The iron-sulfur cluster insertion protein ErpA, from Alphaproteobacteria, posed a problem of mixed chemistry. At this site a helix, several strands and a loop set charged arginines and glutamates beside greasy leucines, isoleucines and phenylalanines. Covering hydrocarbon is generally favorable, but stripping water from a charge or a backbone amide costs energy unless the binder supplies a new partner.

The binder was a 117-residue nanobody, and each mutant was compared with the best design up to that point, which I call the working design. Nothing was measured experimentally: all structures and binding outcomes were computational predictions.

Target sequence: MQLPPKVTERAFARLAEIGAGDQGQALRVAVEGGGCSGFQYDIRLDRPAEDDLVLEGGGQKVVVDSVSLPFLEGAVIDFSEELIGARFTIENPNVSSSCGCGTSFAM

Starting nanobody: QLQLVESGGGLVQAGGSMRLSCAASGSKLSIGVGWHRQAPGKQRELVAAIISGRPYYDDSVKGRFTISRDNTKNTVYLQMNSLKVEDTAVYYCARNSGIMFDEWDYWGQGTQVTVSS

Co-folded model of the target and the binder:
């Protein structure tokens, strides 16, 4: 792996607002089969696992399992601060197409 | 484990006022809280929320309802004024996960609000 994913300051700030690190949790970003284009992201709070890549900032963690990691090379994990559309987002250079919601994609 | 308990519902005449309370225990309310309602035969809908200190109101209640929270009491309120018969519903308190706007991870049992004409 030559280019690990990045996590923005906005994404770490949101995790701090949630209080995830205080509870021993991290944001898990995983790639699963399925979705409208063959793959989808699973974004949730979870405890870090032994084989995870751990990205740290501001007392918070984002974790990626070893199976998901190749799909996320060079990706940027951010947070959209729109009130109604507020969510964690992934800008992924490996994606050839995505559904309108941004949670499903094809390579 | 976070628990949410609503209170303050009941019967009220149209044009009247009512204040709902939601007491949280076991954990803090964290980044976001909201009130949803479900009228008979309808889907549950978001009525009002405070997420990251920013309030949201459904258009049907804007100007009539006010959401507030008291972090020292770990409690959320919904002040409902100028009540209408169409406001009749079970009202639920919920906590927002912070992961996305539409994700609510803890729910109360609900309190009935009935507005009579």
């Amino acid at each position: 792996m030559q280019l690990p994913p990045k996590v923005t300051e906005r994404a770490f700030a949101r995790l701090a607002e949630i209080g995830a690190g205080d509870q021993g949790q991290a944001l898990r970003v995983a790639v699963e089969g399925g979705g409208c284009s063959g793959f989808q992201y699973d974004i949730r709070l979870d405890r870090p696992a032994e084989d995870d890549l751990v990205l740290e900032g501001g007392g918070q963690k984002v974790v990626v399992d070893s199976v998901s990691l190749p799909f996320l090379e060079g990706a940027v994990i951010d947070f959209s601060e729109e009130l109604i559309g507020a969510r964690f987002t992934i800008e992924n250079p490996n994606v050839s197409s995505s559904c309108g919601c941004g949670t499903s994609f094809a390579m | 484990q976070l628990q949410l308990v609503e209170s303050g519902g009941g019967l009220v005449q149209a044009g009247g006022s009512m204040r709902l309370s939601c007491a949280a225990s076991g954990s803090k309310l964290s980044i976001g809280v909201g009130w949803h309602r479900q009228a008979p035969g309808k889907q549950r809908e978001l009525v009002a929320a405070i997420i990251s200190g920013r309030p949201y109101y459904d258009d049907s209640v804007k100007g009539r309802f006010t959401i507030s929270r008291d972090n020292t009491k770990n409690t959320v309120y919904l002040q409902m004024n100028s009540l209408k018969v169409e406001d009749t519903a079970v009202y639920y308190c919920a906590r927002n996960s912070g992961i996305m706007f539409d994700e609510w991870d803890y729910w109360g049992q609900g309190t009935q609000v009935t507005v009579s004409s």

Numbering is sequential along each chain, with no antibody scheme.

## Mutant 1: positions 51 and 100

The binder's swaps were isoleucine 51 to leucine in CDR2 and methionine 100 to threonine in CDR3. Ile51 had grazed target Arg14, and Met100 had rested against target Arg87. The mutant was predicted to underperform the starting design. It could not be placed reliably on ErpA, and neither swap could be blamed alone.

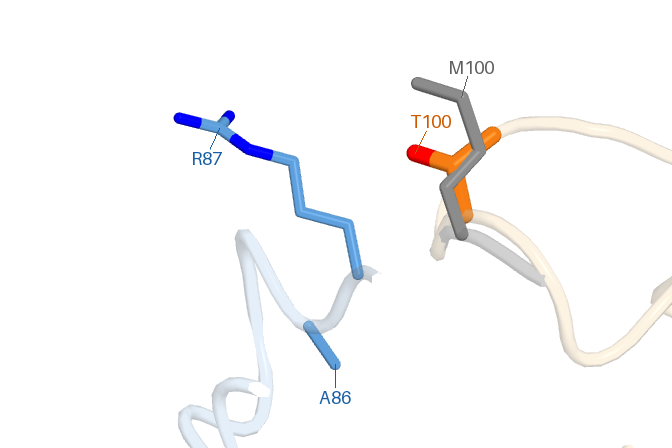
Methionine 100 to threonine, with the old side chain gray, the new one orange, and target Ala86 and Arg87 blue. In every panel, a dashed line is a polar contact in that particular model; the description keeps to bonds found in a majority of the models.

## Mutant 2: position 100

Methionine 100 to tryptophan altered only the residue lying against target Arg87. The change was predicted to hurt binding badly. No trustworthy complex emerged; perhaps the rigid indole was too bulky for a spot that flexible methionine could fit.

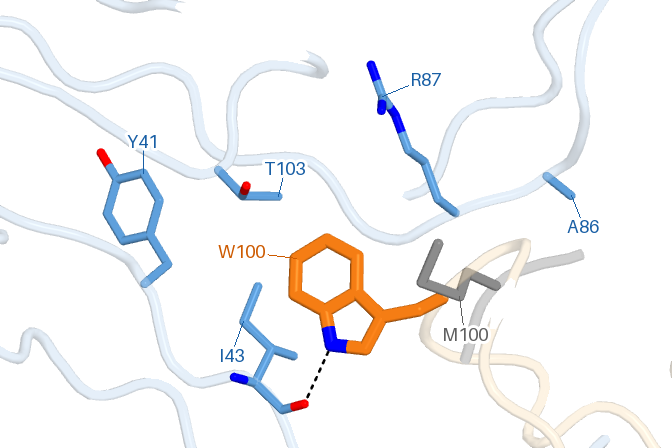
Methionine 100 to tryptophan, with target Tyr41, Ile43, Ala86 and Arg87.

## Mutant 3: position 100

Methionine 100 to serine shortened that same neighbor of target Arg87. The computed binding outlook was positive, and this became the working design. Ser100 only brushed target Ala86 and Arg87, so added packing did not explain the gain. Possibly a small side chain let CDR3 settle more easily.

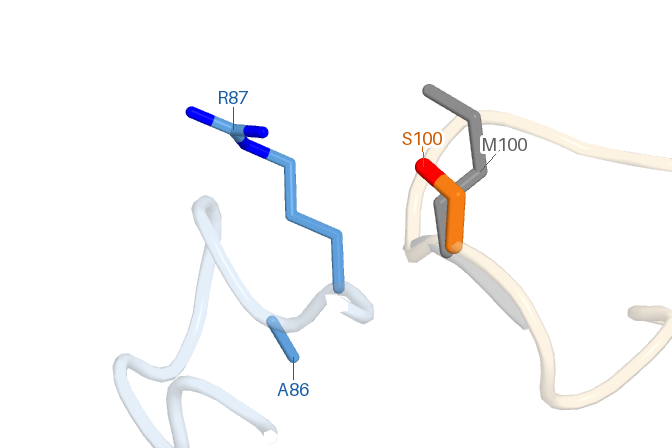
Methionine 100 to serine, with target Ala86 and Arg87.

## Mutant 4: positions 31, 99 and 101

This combined isoleucine 31 to proline, isoleucine 99 to leucine and phenylalanine 101 to leucine. In CDR1, Ile31 had leaned on target helix residues Arg14, Glu17 and Ile18. In CDR3, Ile99 had touched target Leu45 and Phe88, and Phe101 target Leu83 and Ile84; their backbones had hydrogen-bonded to those of target Phe88 and Ala86, respectively.

Predicted engagement with the target faded sharply, with no dependable binding geometry. Three packing residues had changed together, so the cause stayed unresolved.

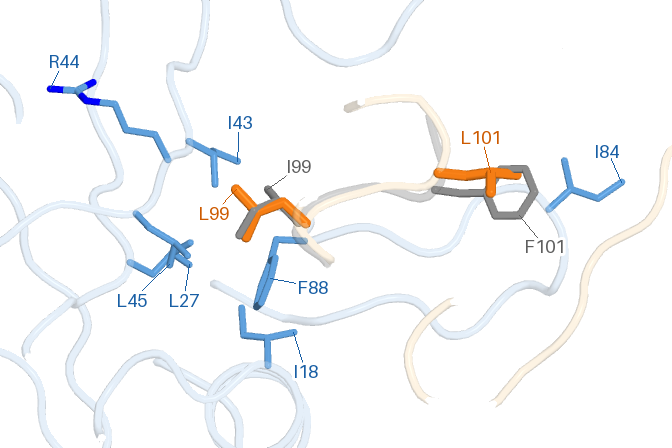
Isoleucine 99 to leucine and phenylalanine 101 to leucine, with target Leu45, Ile84 and Phe88.

## Mutant 5: positions 31, 99 and 101

The same contacts with the target's helix, strands and loop were varied by isoleucine 31 to tyrosine, isoleucine 99 to phenylalanine and phenylalanine 101 to glycine. In the model, this mutant seemed to bind far less strongly than the working design. Its placement was uncertain. The new rings may have crowded the interface, while glycine would have left target Ile84 less covered.

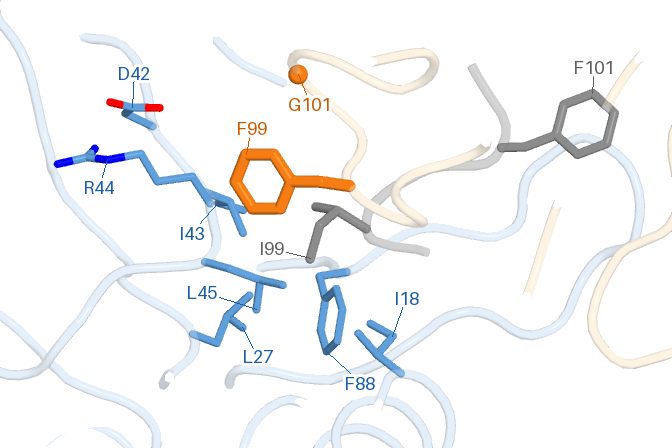
Isoleucine 99 to phenylalanine and phenylalanine 101 to glycine, overlaid on the earlier pose with target Leu45 and Phe88.

## Mutant 6: position 52

Serine 52 to glycine removed a binder hydroxyl that had hydrogen-bonded to target Glu17 in the working design, and to Arg14 at the start. The mutant fell far short of the working design in predicted binding, and gave no reliable complex. The lost hydrogen bond was a plausible cause, though glycine could also have loosened CDR2.

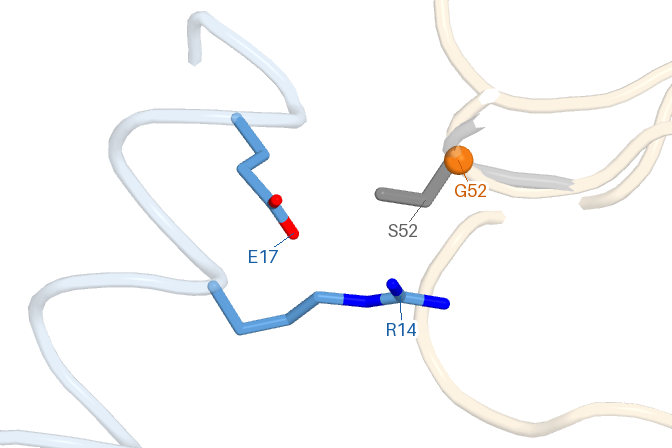
Serine 52 to glycine, overlaid on the earlier pose with target Arg14 and Glu17.

## Mutant 7: positions 51, 97 and 99

Next came isoleucine 51 to tryptophan, serine 97 to valine and isoleucine 99 to lysine. Ile51 and Ser97 had skimmed target Arg14 and Ile18, respectively, while Ile99 had nestled against target Leu45 and Phe88. The changes were expected to hurt binding severely. The new contacts could not be established, but burying lysine's charge among hydrophobic residues was one likely cost.

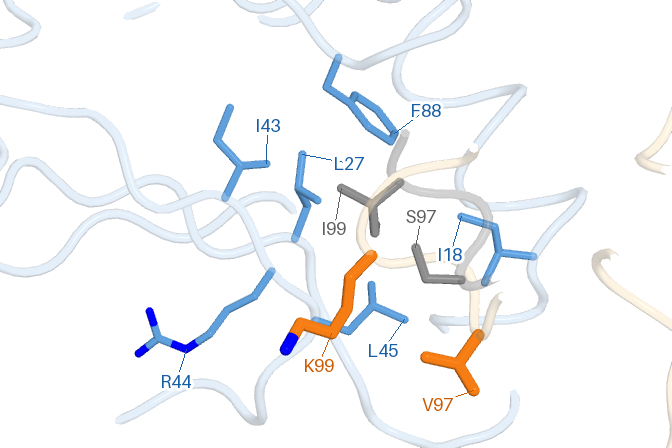
Isoleucine 99 to lysine and serine 97 to valine, overlaid on the earlier pose with target Ile18, Leu45 and Phe88.

## Mutant 8: positions 31, 51 and 101

Isoleucine 31 to phenylalanine and isoleucine 51 to tyrosine enlarged two neighbors of target Arg14, while phenylalanine 101 to proline replaced the backbone partner of target Ala86. The predicted binding outlook was strongly negative, with no convincing pose. Proline lacks an amide hydrogen and may have disrupted the backbone pairing, although the added rings were also suspects.

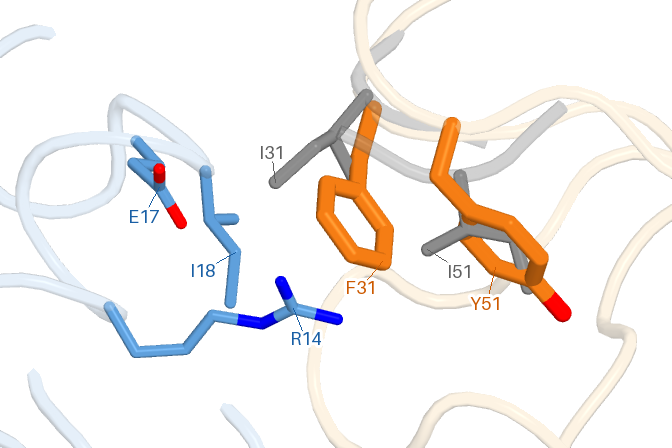
Isoleucine 31 to phenylalanine and isoleucine 51 to tyrosine, overlaid on the earlier pose with target Arg14, Glu17 and Ile18.

## Mutant 9: positions 52, 99 and 100

The swaps were serine 52 to glutamine, isoleucine 99 to phenylalanine and serine 100 to aspartate. Ser52 had bonded to target Glu17, Ile99 had met target Leu45 and Phe88, and Ser100 had grazed target Ala86 and Arg87. Modelled engagement dropped steeply, leaving the geometry undefined. Any attraction between Asp100 and target Arg87 was apparently too little to rescue the combination.

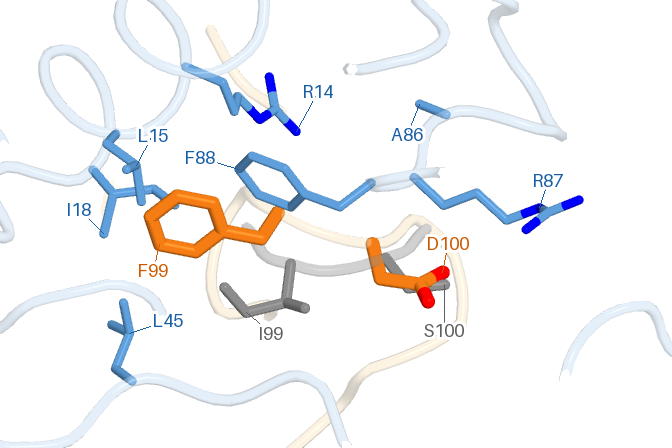
Isoleucine 99 to phenylalanine and serine 100 to aspartate, overlaid on the earlier pose with target Leu45, Arg87 and Phe88.

## Mutant 10: positions 55, 98 and 100

This carried proline 55 to valine, glycine 98 to leucine and serine 100 to tyrosine. Gly98 had hydrogen-bonded through its backbone to target Arg14; Pro55 had lightly touched target Leu83, and Ser100 target Ala86 and Arg87. Predicted binding appeared much weaker than the working design's. No pose was credible, though crowding from two large side chains in CDR3 was a reasonable guess.

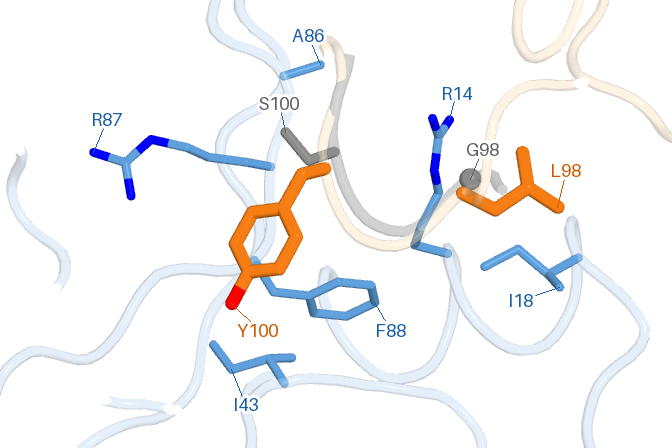
Serine 100 to tyrosine and glycine 98 to leucine, overlaid on the earlier pose with target Arg14, Ile18 and Arg87.

## Mutant 11: positions 98 and 101

Glycine 98 to serine and phenylalanine 101 to histidine changed the hydrogen-bond partners of target Arg14 and Ala86. The mutant was computed to trail the working design by a wide margin, and it found no clear seat on ErpA. Position 98 may have lacked room for a side chain, or polar histidine may have suited target Leu83 and Ile84 poorly.

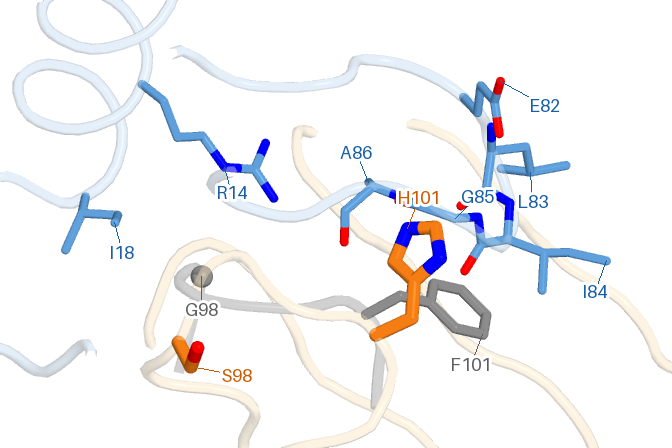
Phenylalanine 101 to histidine and glycine 98 to serine, overlaid on the earlier pose with target Arg14, Leu83, Ile84 and Ala86.

## Mutant 12: positions 55, 99 and 101

Proline 55 to threonine came with isoleucine 99 to leucine and phenylalanine 101 to lysine. Pro55 had skirted target Leu83, Ile99 had contacted target Leu45 and Phe88, and Phe101 had covered target Leu83 and Ile84. Together the swaps hurt predicted binding.

Thr55 made no lasting contact, Leu99 added target Arg44, and Lys101 lay along target Ile84 and Gly85 without reaching Leu83. The backbone bonds to target Phe88 and Ala86 survived, so the missing aromatic ring was a possible cause.

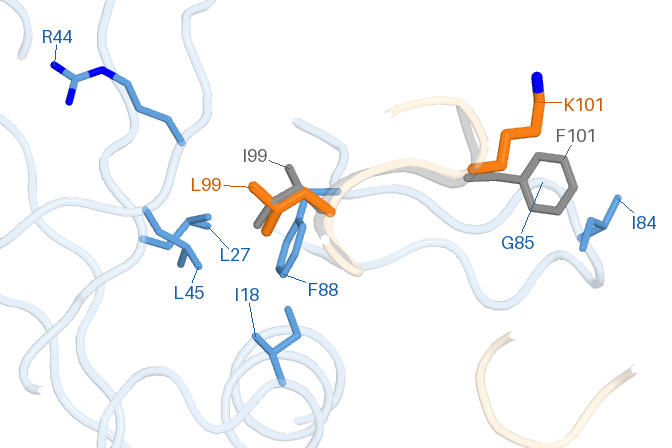
Isoleucine 99 to leucine and phenylalanine 101 to lysine, with target Arg44, Leu45, Ile84, Gly85 and Phe88.

## Mutant 13: position 31

Isoleucine 31 to tyrosine, now alone, replaced the side chain resting on target Arg14, Glu17 and Ile18. The modelled binding outlook was very poor relative to the working design. No reliable pose remained, which suggested that a long aromatic group could not reproduce isoleucine's fit against the helix.

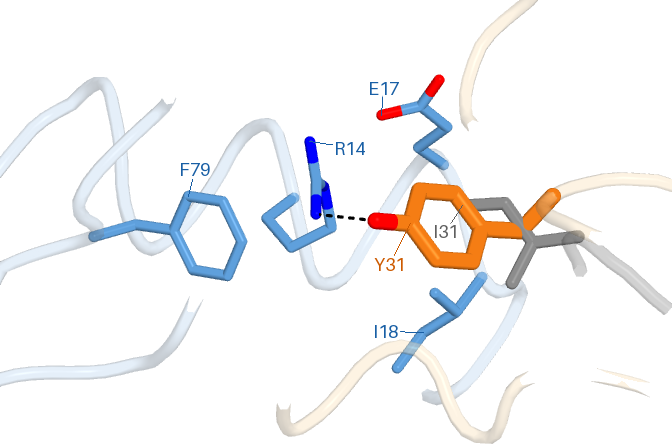
Isoleucine 31 to tyrosine, with target Arg14, Glu17, Ile18 and Phe79.

## Mutant 14: positions 56, 99 and 100

This joined tyrosine 56 to phenylalanine, isoleucine 99 to leucine and serine 100 to glycine. Tyr56 had pressed on target Ile84 and Ile99 on target Leu45 and Phe88, while Ser100 had just reached target Ala86 and Arg87. Predicted engagement intensified, and all three swaps entered the working design.

Phe56 and Gly100 kept their predecessors' contacts. Leu99 gained target Arg44, although its backbone bond to Phe88 was no longer seen. Leucine's different branching or the less polar ring at 56 may have helped, but neither was tested alone.

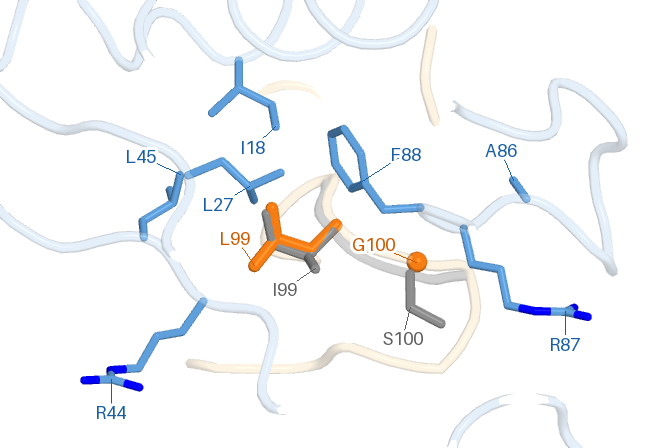
Isoleucine 99 to leucine and serine 100 to glycine, with target Arg44, Leu45, Arg87 and Phe88.

## Mutant 15: position 99

Leucine 99 to glutamine put an amide where hydrocarbon had met target Arg44, Leu45 and Phe88. By prediction, the mutant seemed to bind far more weakly than the working design. Its contacts were unresolved, but glutamine would probably have given up water there without finding good hydrogen-bond partners.

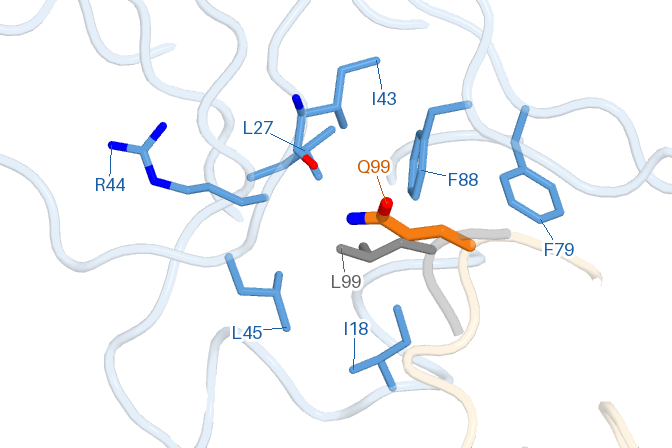
Leucine 99 to glutamine, overlaid on the earlier pose with target Arg44, Leu45 and Phe88.

## Mutant 16: positions 31 and 56

Isoleucine 31 to valine trimmed the residue on target Arg14 and Glu17, and phenylalanine 56 to isoleucine trimmed the one on target Ile84. The mutant was predicted to underperform the working design considerably.

Val31 now touched target Glu17 and Ile18, and Ile56 shifted to target Leu83. Binder Ser52 gained a hydrogen bond to target Arg14, but binder Arg54 lost its bond to the backbone of target Glu81. Both swaps stayed hydrophobic, so size and shape probably mattered too.

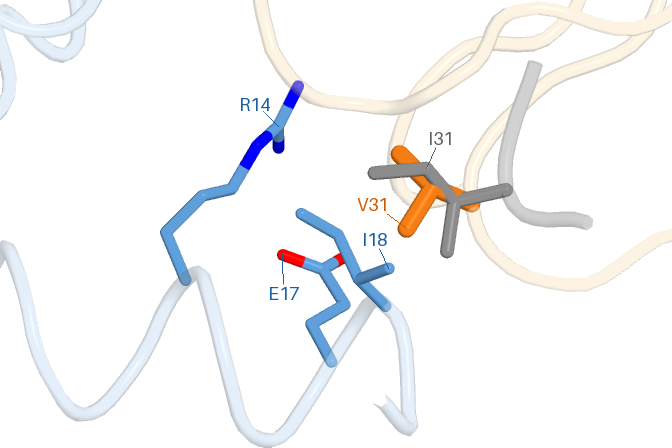
Isoleucine 31 to valine, with target Arg14, Glu17 and Ile18.

## Mutant 17: positions 55 and 100

Proline 55 to threonine and glycine 100 to serine changed two marginal contacts, the first with target Leu83 and the second with target Ala86 and Arg87. The pair was predicted to help binding and was carried forward. Thr55 still only grazed Leu83, whereas Ser100 now sat against Arg87. That closer fit may have contributed, as might releasing proline's constraint on CDR2.

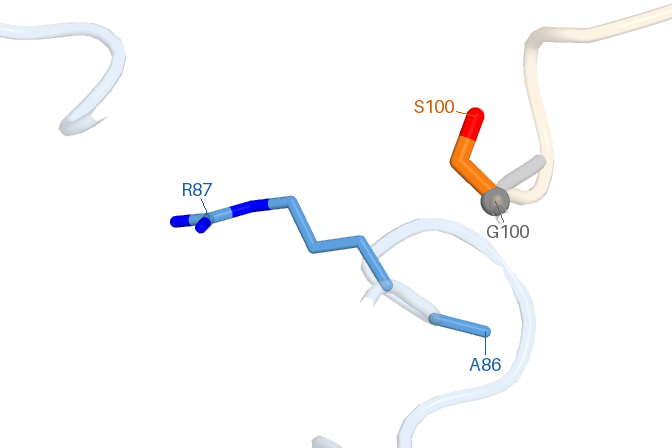
Glycine 100 to serine, with target Ala86 and Arg87.

## Mutant 18: position 99

Leucine 99 to glutamate replaced a residue that lay against target Arg44, Leu45 and Phe88 and had regained its backbone bond to Phe88. Computed engagement fell away drastically, and no well-defined complex formed. Even with Arg44 nearby, burying a carboxylate probably cost too much, in line with the glutamine result.

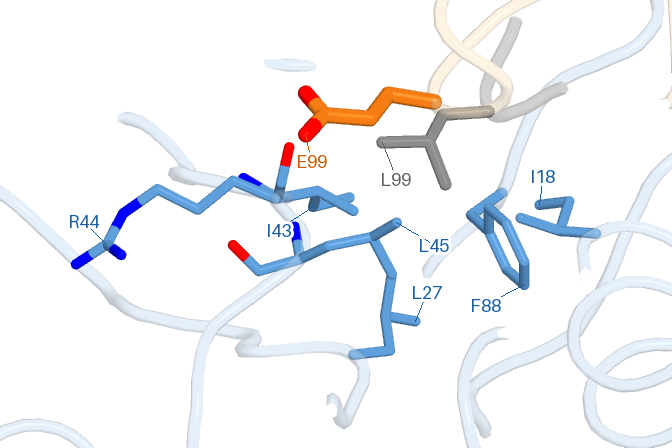
Leucine 99 to glutamate, overlaid on the earlier pose with target Arg44, Leu45 and Phe88.

## Mutant 19: position 100

Serine 100 to proline changed the residue resting on target Arg87. The prediction suggested much weaker binding than the working design's, with no dependable pose. Position 100 lay between two residues that paired with the target's backbone, and proline may have bent that stretch out of register.

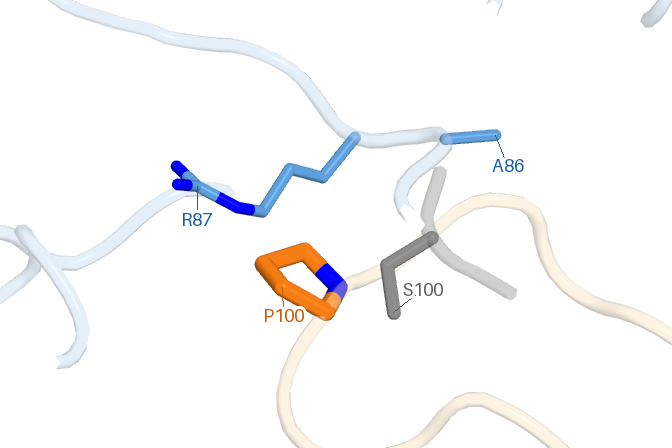
Serine 100 to proline, overlaid on the earlier pose with target Ala86 and Arg87.

## What ErpA asked of a binder

The best design overall was mutant 17: QLQLVESGGGLVQAGGSMRLSCAASGSKLSIGVGWHRQAPGKQRELVAAIISGRTFYDDSVKGRFTISRDNTKNTVYLQMNSLKVEDTAVYYCARNSGLSFDEWDYWGQGTQVTVSS

It differed from the start by proline 55 to threonine, tyrosine 56 to phenylalanine, isoleucine 99 to leucine and methionine 100 to serine. Its predicted binding was far better than the start's, though confidence in the modelled interface was only moderate. Of those four swaps, only the one at 100 was tested alone.

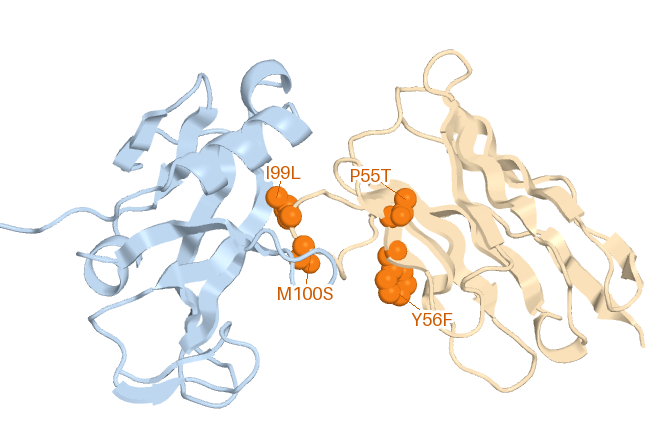
The whole final complex, with ErpA pale blue, the nanobody pale orange and the side chains that differ from the start as orange spheres.

In CDR3, the predictions favored backbone hydrogen bonds backed by hydrophobic packing. Gly98 bonded to target Arg14, Leu99 to target Phe88 and Phe101 to target Ala86. Position 99 suited a branched aliphatic side chain against target Leu45 and Phe88, and position 100 a small residue such as serine beside target Arg87. Keeping glycine at 98 and the Phe101 ring over target Ile84 looked prudent, although those two were only changed alongside other swaps.

Around that core, the predictions favored isoleucine at 31 against the target helix, serine at 52 for a hydrogen bond to target Glu17, and probably an aromatic ring at 56 on target Ile84. Binder Arg54, never varied, bonded to the backbone of target Glu81 and rested on Leu83.

The clearest things to avoid, judging by single swaps, were glutamine or glutamate at 99, tryptophan or proline at 100, tyrosine at 31 and glycine at 52. Overall, the predictions favored covering ErpA's hydrophobic residues with closely fitting nonpolar side chains while leaving the CDR3 backbone free to pair with the target's.